The target is the molybdopterin synthase sulfur carrier subunit from Acinetobacter.

Target sequence: MSAVQVTIEGYGAIQRQLPSKLILDYPSEVLVSDVLAKIVNQYPEVQKALDRCACAIGEDIIARQTILKTDCTLVLLSPVAGG

Starting nanobody, numbered sequentially along the chain: AVQLQASGGGFVQPGGSLRLSCAASGFISSGDYIGWFRQAPGKEREFVSAIKWSDGKTYYADSVKGRFTISRDNSKNTVYLQMNSLRAEDTATYYCARFNLRRIISGSGGDGEFVWGQGTQVTVSS

In silico complex, binder last:
Amino acid sequence: MSAVQVTIEGYGAIQRQLPSKLILDYPSEVLVSDVLAKIVNQYPEVQKALDRCACAIGEDIIARQTILKTDCTLVLLSPVAGG
Amino acid sequence: AVQLQASGGGFVQPGGSLRLSCAASGFISSGDYIGWFRQAPGKEREFVSAIKWSDGKTYYADSVKGRFTISRDNSKNTVYLQMNSLRAEDTATYYCARFNLRRIISGSGGDGEFVWGQGTQVTVSS
Repeated sequence: MSAVQVTIEGYGAIQRQLPSKLILDYPSEVLVSDVLAKIVNQYPEVQKALDRCACAIGEDIIARQTILKTDCTLVLLSPVAGG
Repeated sequence: AVQLQASGGGFVQPGGSLRLSCAASGFISSGDYIGWFRQAPGKEREFVSAIKWSDGKTYYADSVKGRFTISRDNSKNTVYLQMNSLRAEDTATYYCARFNLRRIISGSGGDGEFVWGQGTQVTVSS
């Protein structure tokens, strides 16, 4: 059983609503959707912005049903600023 | 400079269909995504769909999955969003955008890594 550390990085509007360092530790693999639920539990005010984000790992947008099996950085793309 | 031109919006009844187009001027690198975001009055912009230019893989928000289809025509540098089974809650201004995840993550970050087109209005009402 492998522990999974998920580092959260927000870009755009959600960046202002989350701490600059947010690291969540799990005793085993975890769904992206469960990670997002834990974030909302700690920071309820981000629910709406989080619902609107695209989620990514590395260079790939990922589904919220993706299972995270190893340490990773979950990127939250919140494109609220019009140019 | 790179420009994006979105078109194809309009007024449609619930259950109807529309096809949006996003024409990109300039070079689209293999690391780029082109996608659609929408913004209803009084709400913030939300992700709808995107296509990865390198392999054509497509991505959808849960709220539109199964109803919307994103596609591309590489010969015209154009991305399409086919919207079927439209609902009142799909009413919004739809924006296309070009973005590169590698540059967003590895660069300075922030909003400057998105290139936005002008919006096109979609109104779903009976």

All structures and binding changes described here are computed predictions, not experimental observations.

## Design 1: L101F

Is the binder expected to gain or lose affinity with L101F in CDR3?

Prediction: It loses affinity. L101 lies against target A56, E59, D60 and L77, whereas the F101 variant cannot be placed reliably. The ring may be too bulky here. The starting sequence remains the parent, the design to beat.

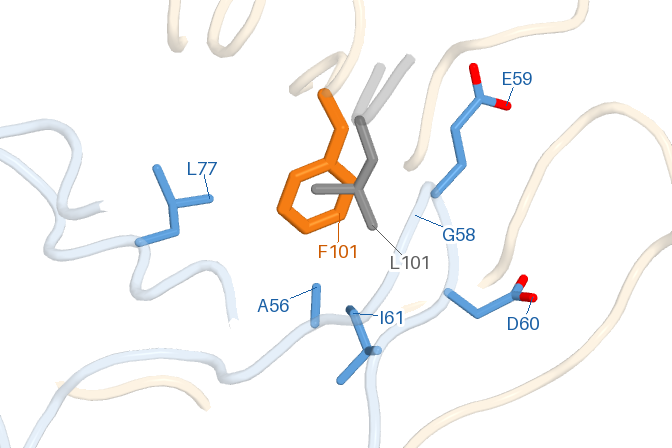
L101F near target A56, E59 and L77, with the old side chain gray, the new one orange and target residues blue. Dashes in these pictures mark polar contacts in a single prediction; a bond that most other predictions lack is treated as absent in the text.

## Design 2: L101I

Which better describes the modelled L101I variant: a stronger binder than the parent, or a weaker one?

Prediction: A stronger binder. I101 keeps target A56, E59 and L77 but leaves D60, while binder I105 gains target Y11. Isoleucine branches closer to the backbone, which may fit better. This becomes the parent.

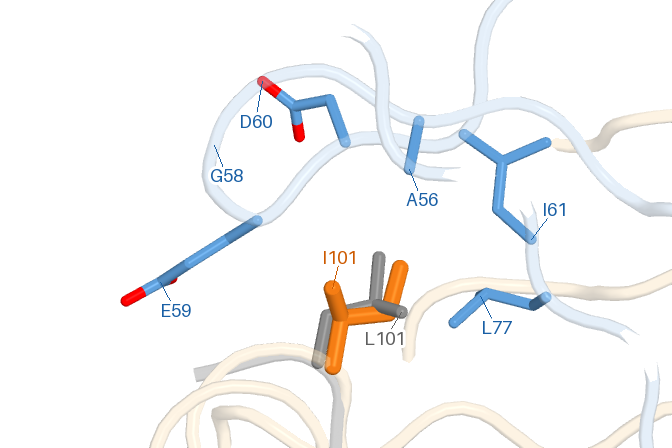
L101I near target A56, E59, D60 and L77.

## Design 3: Y59W and I104L

Hypothetically, would Y59W in CDR2 with I104L in CDR3 make binding worse or better?

Prediction: Better. The larger W59 keeps target I61 and adds A54, while L104 keeps target L77 but loses Y11. Binder F47 gains target C53, L77 and P79, and binder Y33 loses its hydrogen bond to the target E59 backbone. Broader nonpolar contact may explain the gain, though neither swap is tested alone. Both carry forward.

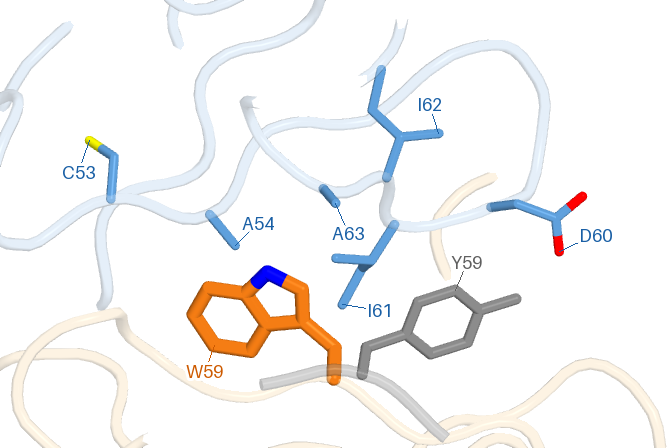
Y59W near target A54 and I61.

## Design 4: G110I

Does G110I in CDR3 raise or lower predicted affinity?

Prediction: Neither; affinity is about the same. G110 only grazes target V80, and I110 finds no lasting partner for its hydrophobic side chain. The parent stays.

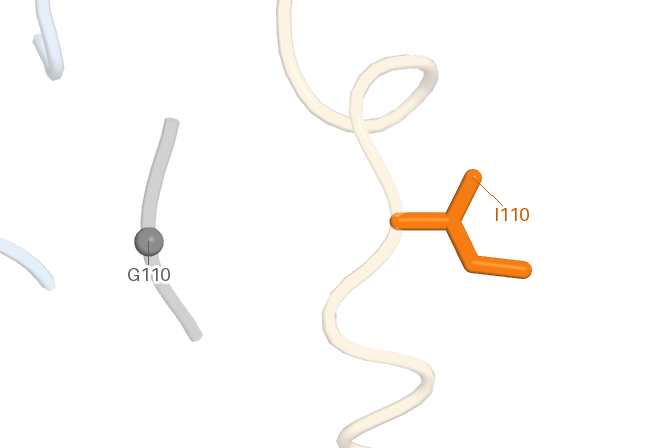
G110I, with the old binder laid onto the new pose and no target residue close enough to draw.

## Design 5: Y33K and K52Y

With Y33K in CDR1 and K52Y in CDR2, is the modelled binder stronger or weaker?

Prediction: Much weaker. Binder K52 loses its salt bridge to target D60, and Y52 merely brushes target E59. K33 forms a salt bridge with that glutamate, but the binder shifts, and its F47 loses a backbone hydrogen bond to target R52 and contact with C53 and L77. The new charge pair apparently cannot compensate. Neither swap is kept.

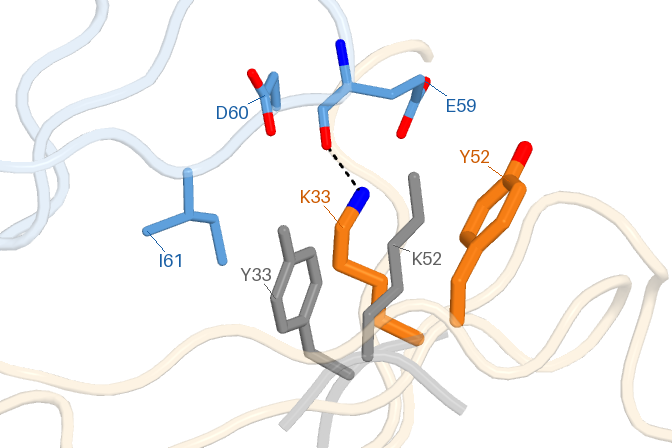
Y33K and K52Y near target E59, D60 and I61.

## Design 6: I101R and L104D

Would I101R with L104D be expected to worsen or improve binding?

Prediction: Binding is far worse. In the parent, both positions touch target L77; the variant has no dependable bound structure. Burying charges against this nonpolar patch is probably costly. The parent stays.

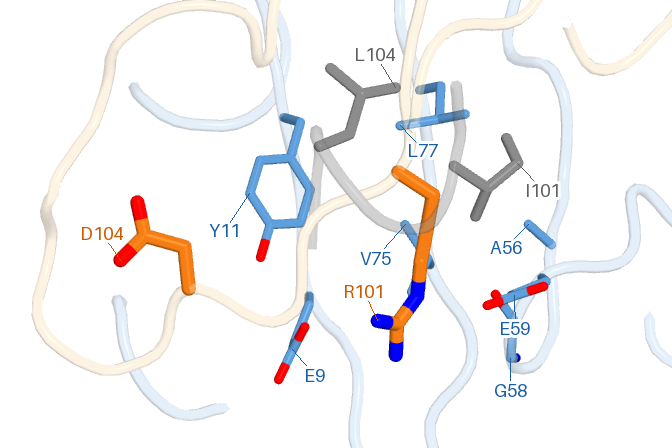
I101R and L104D near target Y11, E59 and L77.

## Design 7: I101H and R102Y

Does the binder gain or lose computed affinity with I101H and R102Y in CDR3?

Prediction: It loses a great deal. The swaps replace the aliphatic group against target L77 and the charge paired with target E59. Either could matter, and the variant's placement is too uncertain to say more. Both are dropped.

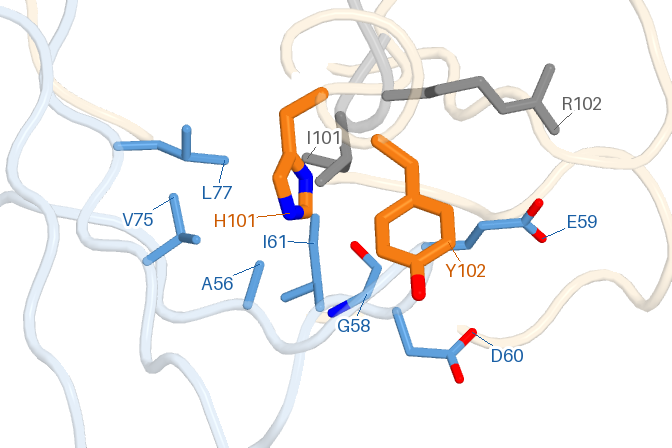
I101H and R102Y near target E59, D60 and L77.

## Design 8: I101Y

Is I101Y alone predicted to give a stronger binder or a weaker one?

Prediction: A much weaker one. I101 sits among target A56, E59, I61 and L77, while Y101 yields no trustworthy complex. As with phenylalanine, the site seems unsuited to a ring. Isoleucine stays.

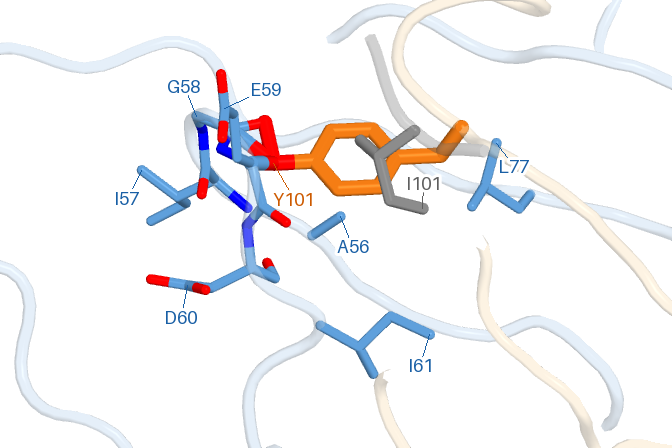
I101Y near target A56, E59, I61 and L77.

## Design 9: F114Y

Hypothetically, would F114Y in CDR3 make binding worse or better?

Prediction: Better. Both rings rest on target P79, a common aromatic pairing with proline, so the contacts do not explain the hydroxyl's benefit. This becomes the parent.

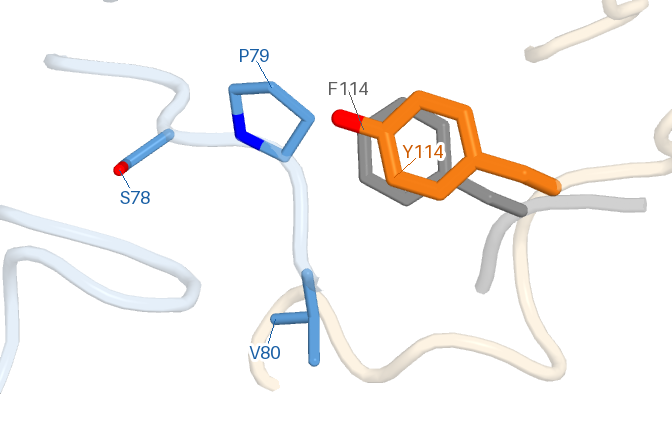
F114Y near target S78, P79 and V80.

## Design 10: Y114L

Is the Y114L variant expected to gain or lose affinity?

Prediction: It loses heavily. L114 gives up target P79 and only skims V80, and binder L104 loses target L77. A broad aromatic face seems useful here. Tyrosine stays.

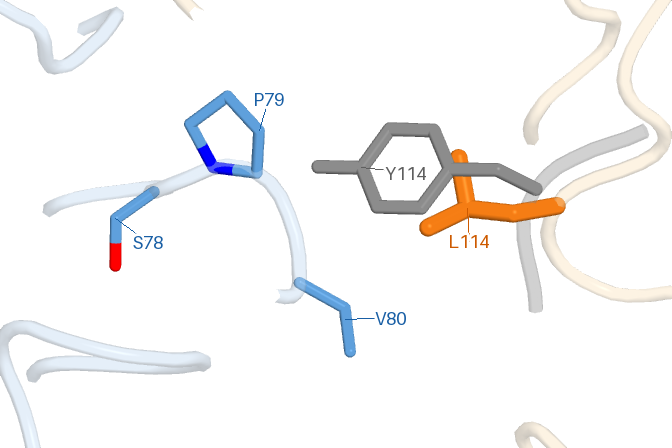
Y114L near target S78, P79 and V80.

## Design 11: F99Q

Does F99Q in CDR3 give a stronger or weaker modelled binder?

Prediction: A far weaker one. F99 presses against target I61, and with glutamine no reliable arrangement emerges. A polar amide is probably a poor partner for that hydrophobic side chain. The parent stays.

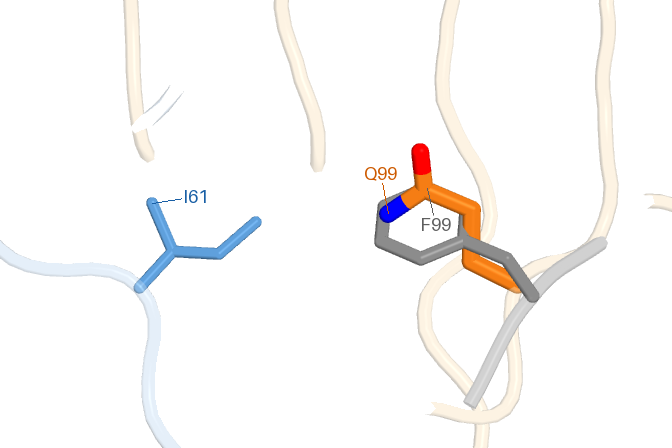
F99Q near target I61, with the variant laid onto the parent's pose.

## Design 12: I101L and I105L

Would I101L with I105L, both in CDR3, make predicted binding worse or better?

Prediction: Worse. L105 keeps target Y11 and V75 and adds a backbone hydrogen bond to Y11, but binder positions 101 and 104 lose target A56 and L77, respectively. Design 2 suggests that leucine at 101 contributes to the loss. Neither swap is kept.

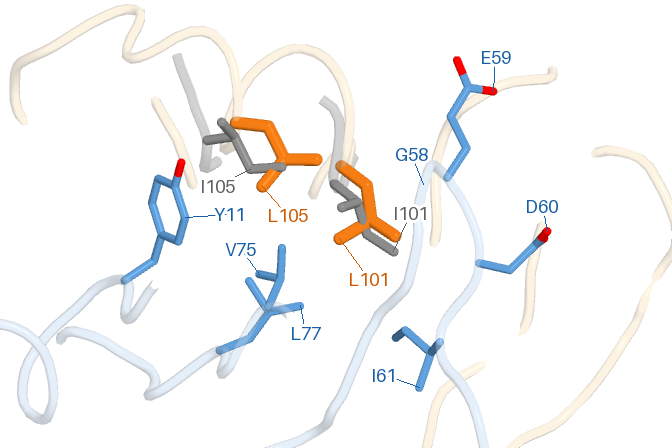
I101L and I105L near target Y11, E59, V75 and L77.

## Design 13: I101L and E113Y

Does computed affinity rise or fall with I101L and E113Y in CDR3?

Prediction: It falls. Position 101 keeps its partners, and 113 has no stable contact before or after. Binder Y33 and W59 even gain hydrogen bonds to the target backbone, so contacts do not explain the decline, although it fits the preference for I101. The parent stays.

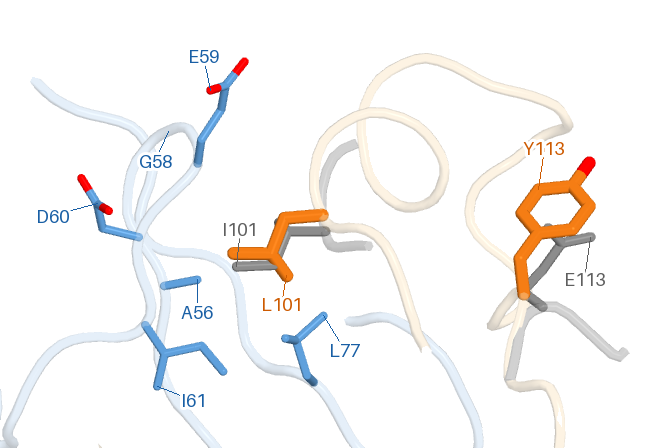
I101L and E113Y, shown with target A56, E59, D60 and L77.

## Design 14: G109I

With G109I in CDR3, is the binder expected to be stronger or weaker?

Prediction: Neither; it binds about equally. G109 lightly touches target Y11, G12 and V80, while I109 holds no steady contact. Binder W116 gains target V80, A81 and G82 without evident benefit. Glycine stays.

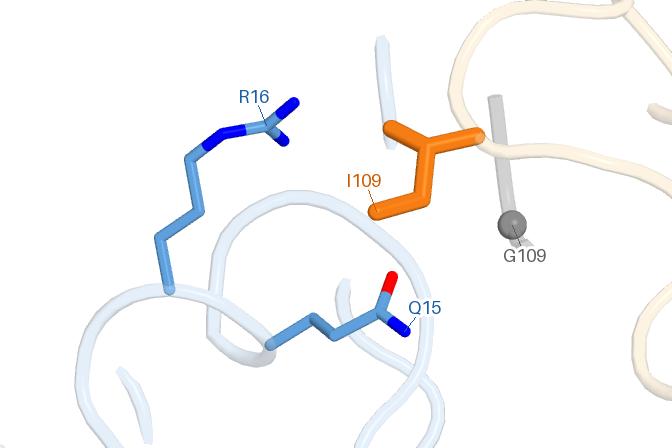
G109I near target Q15 and R16, with the old binder laid onto the new pose.

## Design 15: A50L and K52R

Hypothetically, would A50L and K52R in CDR2 make binding worse or better?

Prediction: Worse. L50 meets target I61 more fully, and binder R52 preserves the salt bridge to target D60. Despite some new contacts elsewhere, binder F47 loses its backbone hydrogen bond to target R52, and binder I101 loses target A56 and D60. The added bulk may disturb the fit. Both swaps are dropped.

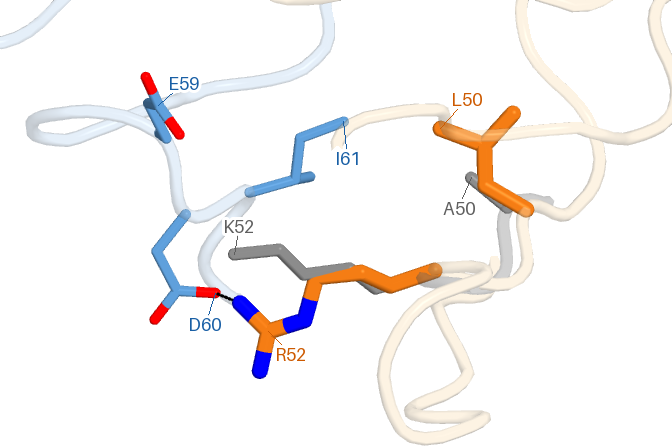
A50L and K52R near target E59, D60 and I61.

## Design 16: L104I and I105R

Does the binder gain or lose predicted affinity with L104I and I105R?

Prediction: It gains affinity. I104 keeps target L77 and regains Y11. R105 retains target Y11 and V75 and adds a salt bridge to E9, plausibly using its long stem for packing and its tip for charge pairing. Binder I101 loses target A56, and binder Y114 loses target P79. Neither swap can be credited alone, and both are kept.

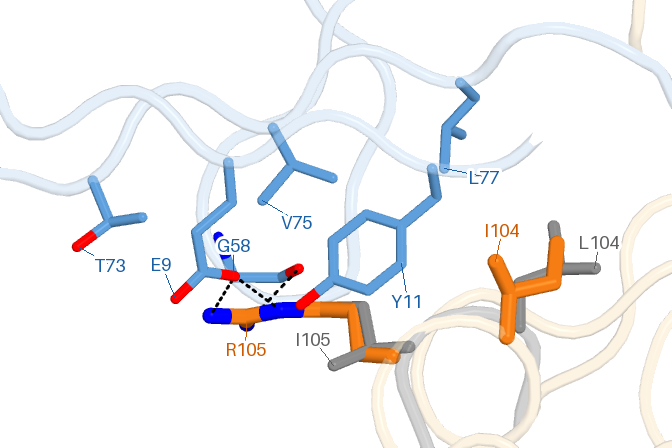
L104I and I105R near target E9, Y11, V75 and L77.

## What the target favors

Design 16 is the best overall, predicted to bind far better than the start. It carries Y59W, L101I, I105R and F114Y.

Final sequence: AVQLQASGGGFVQPGGSLRLSCAASGFISSGDYIGWFRQAPGKEREFVSAIKWSDGKTWYADSVKGRFTISRDNSKNTVYLQMNSLRAEDTATYYCARFNIRRIRSGSGGDGEYVWGQGTQVTVSS

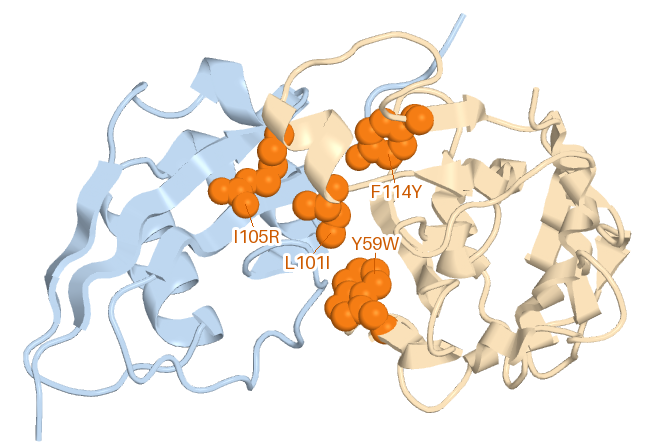
The final complex, with the target pale blue, the binder pale orange and side chains that differ from the start as orange spheres.

The predictions favor hydrophobic cover over target A54, I61, L77 and P79, supplied by binder Y33, W59, F99, I101 and I104, together with framework F37, F47 and W116. Isoleucine fares best among the residues tried at binder 101, and tyrosine at 114. Around this core, the best design pairs positive side chains with target acids: binder K52 with D60, R102 with E59 and R105 with E9.

The predictions disfavor aromatic rings at binder 101, glutamine at 99 and leucine at 114. Paired swaps also caution against charges at 101 and 104, extra bulk at 50 and 52, and replacing Y33 and K52 together. Isoleucine at 109 or 110 offers no expected gain.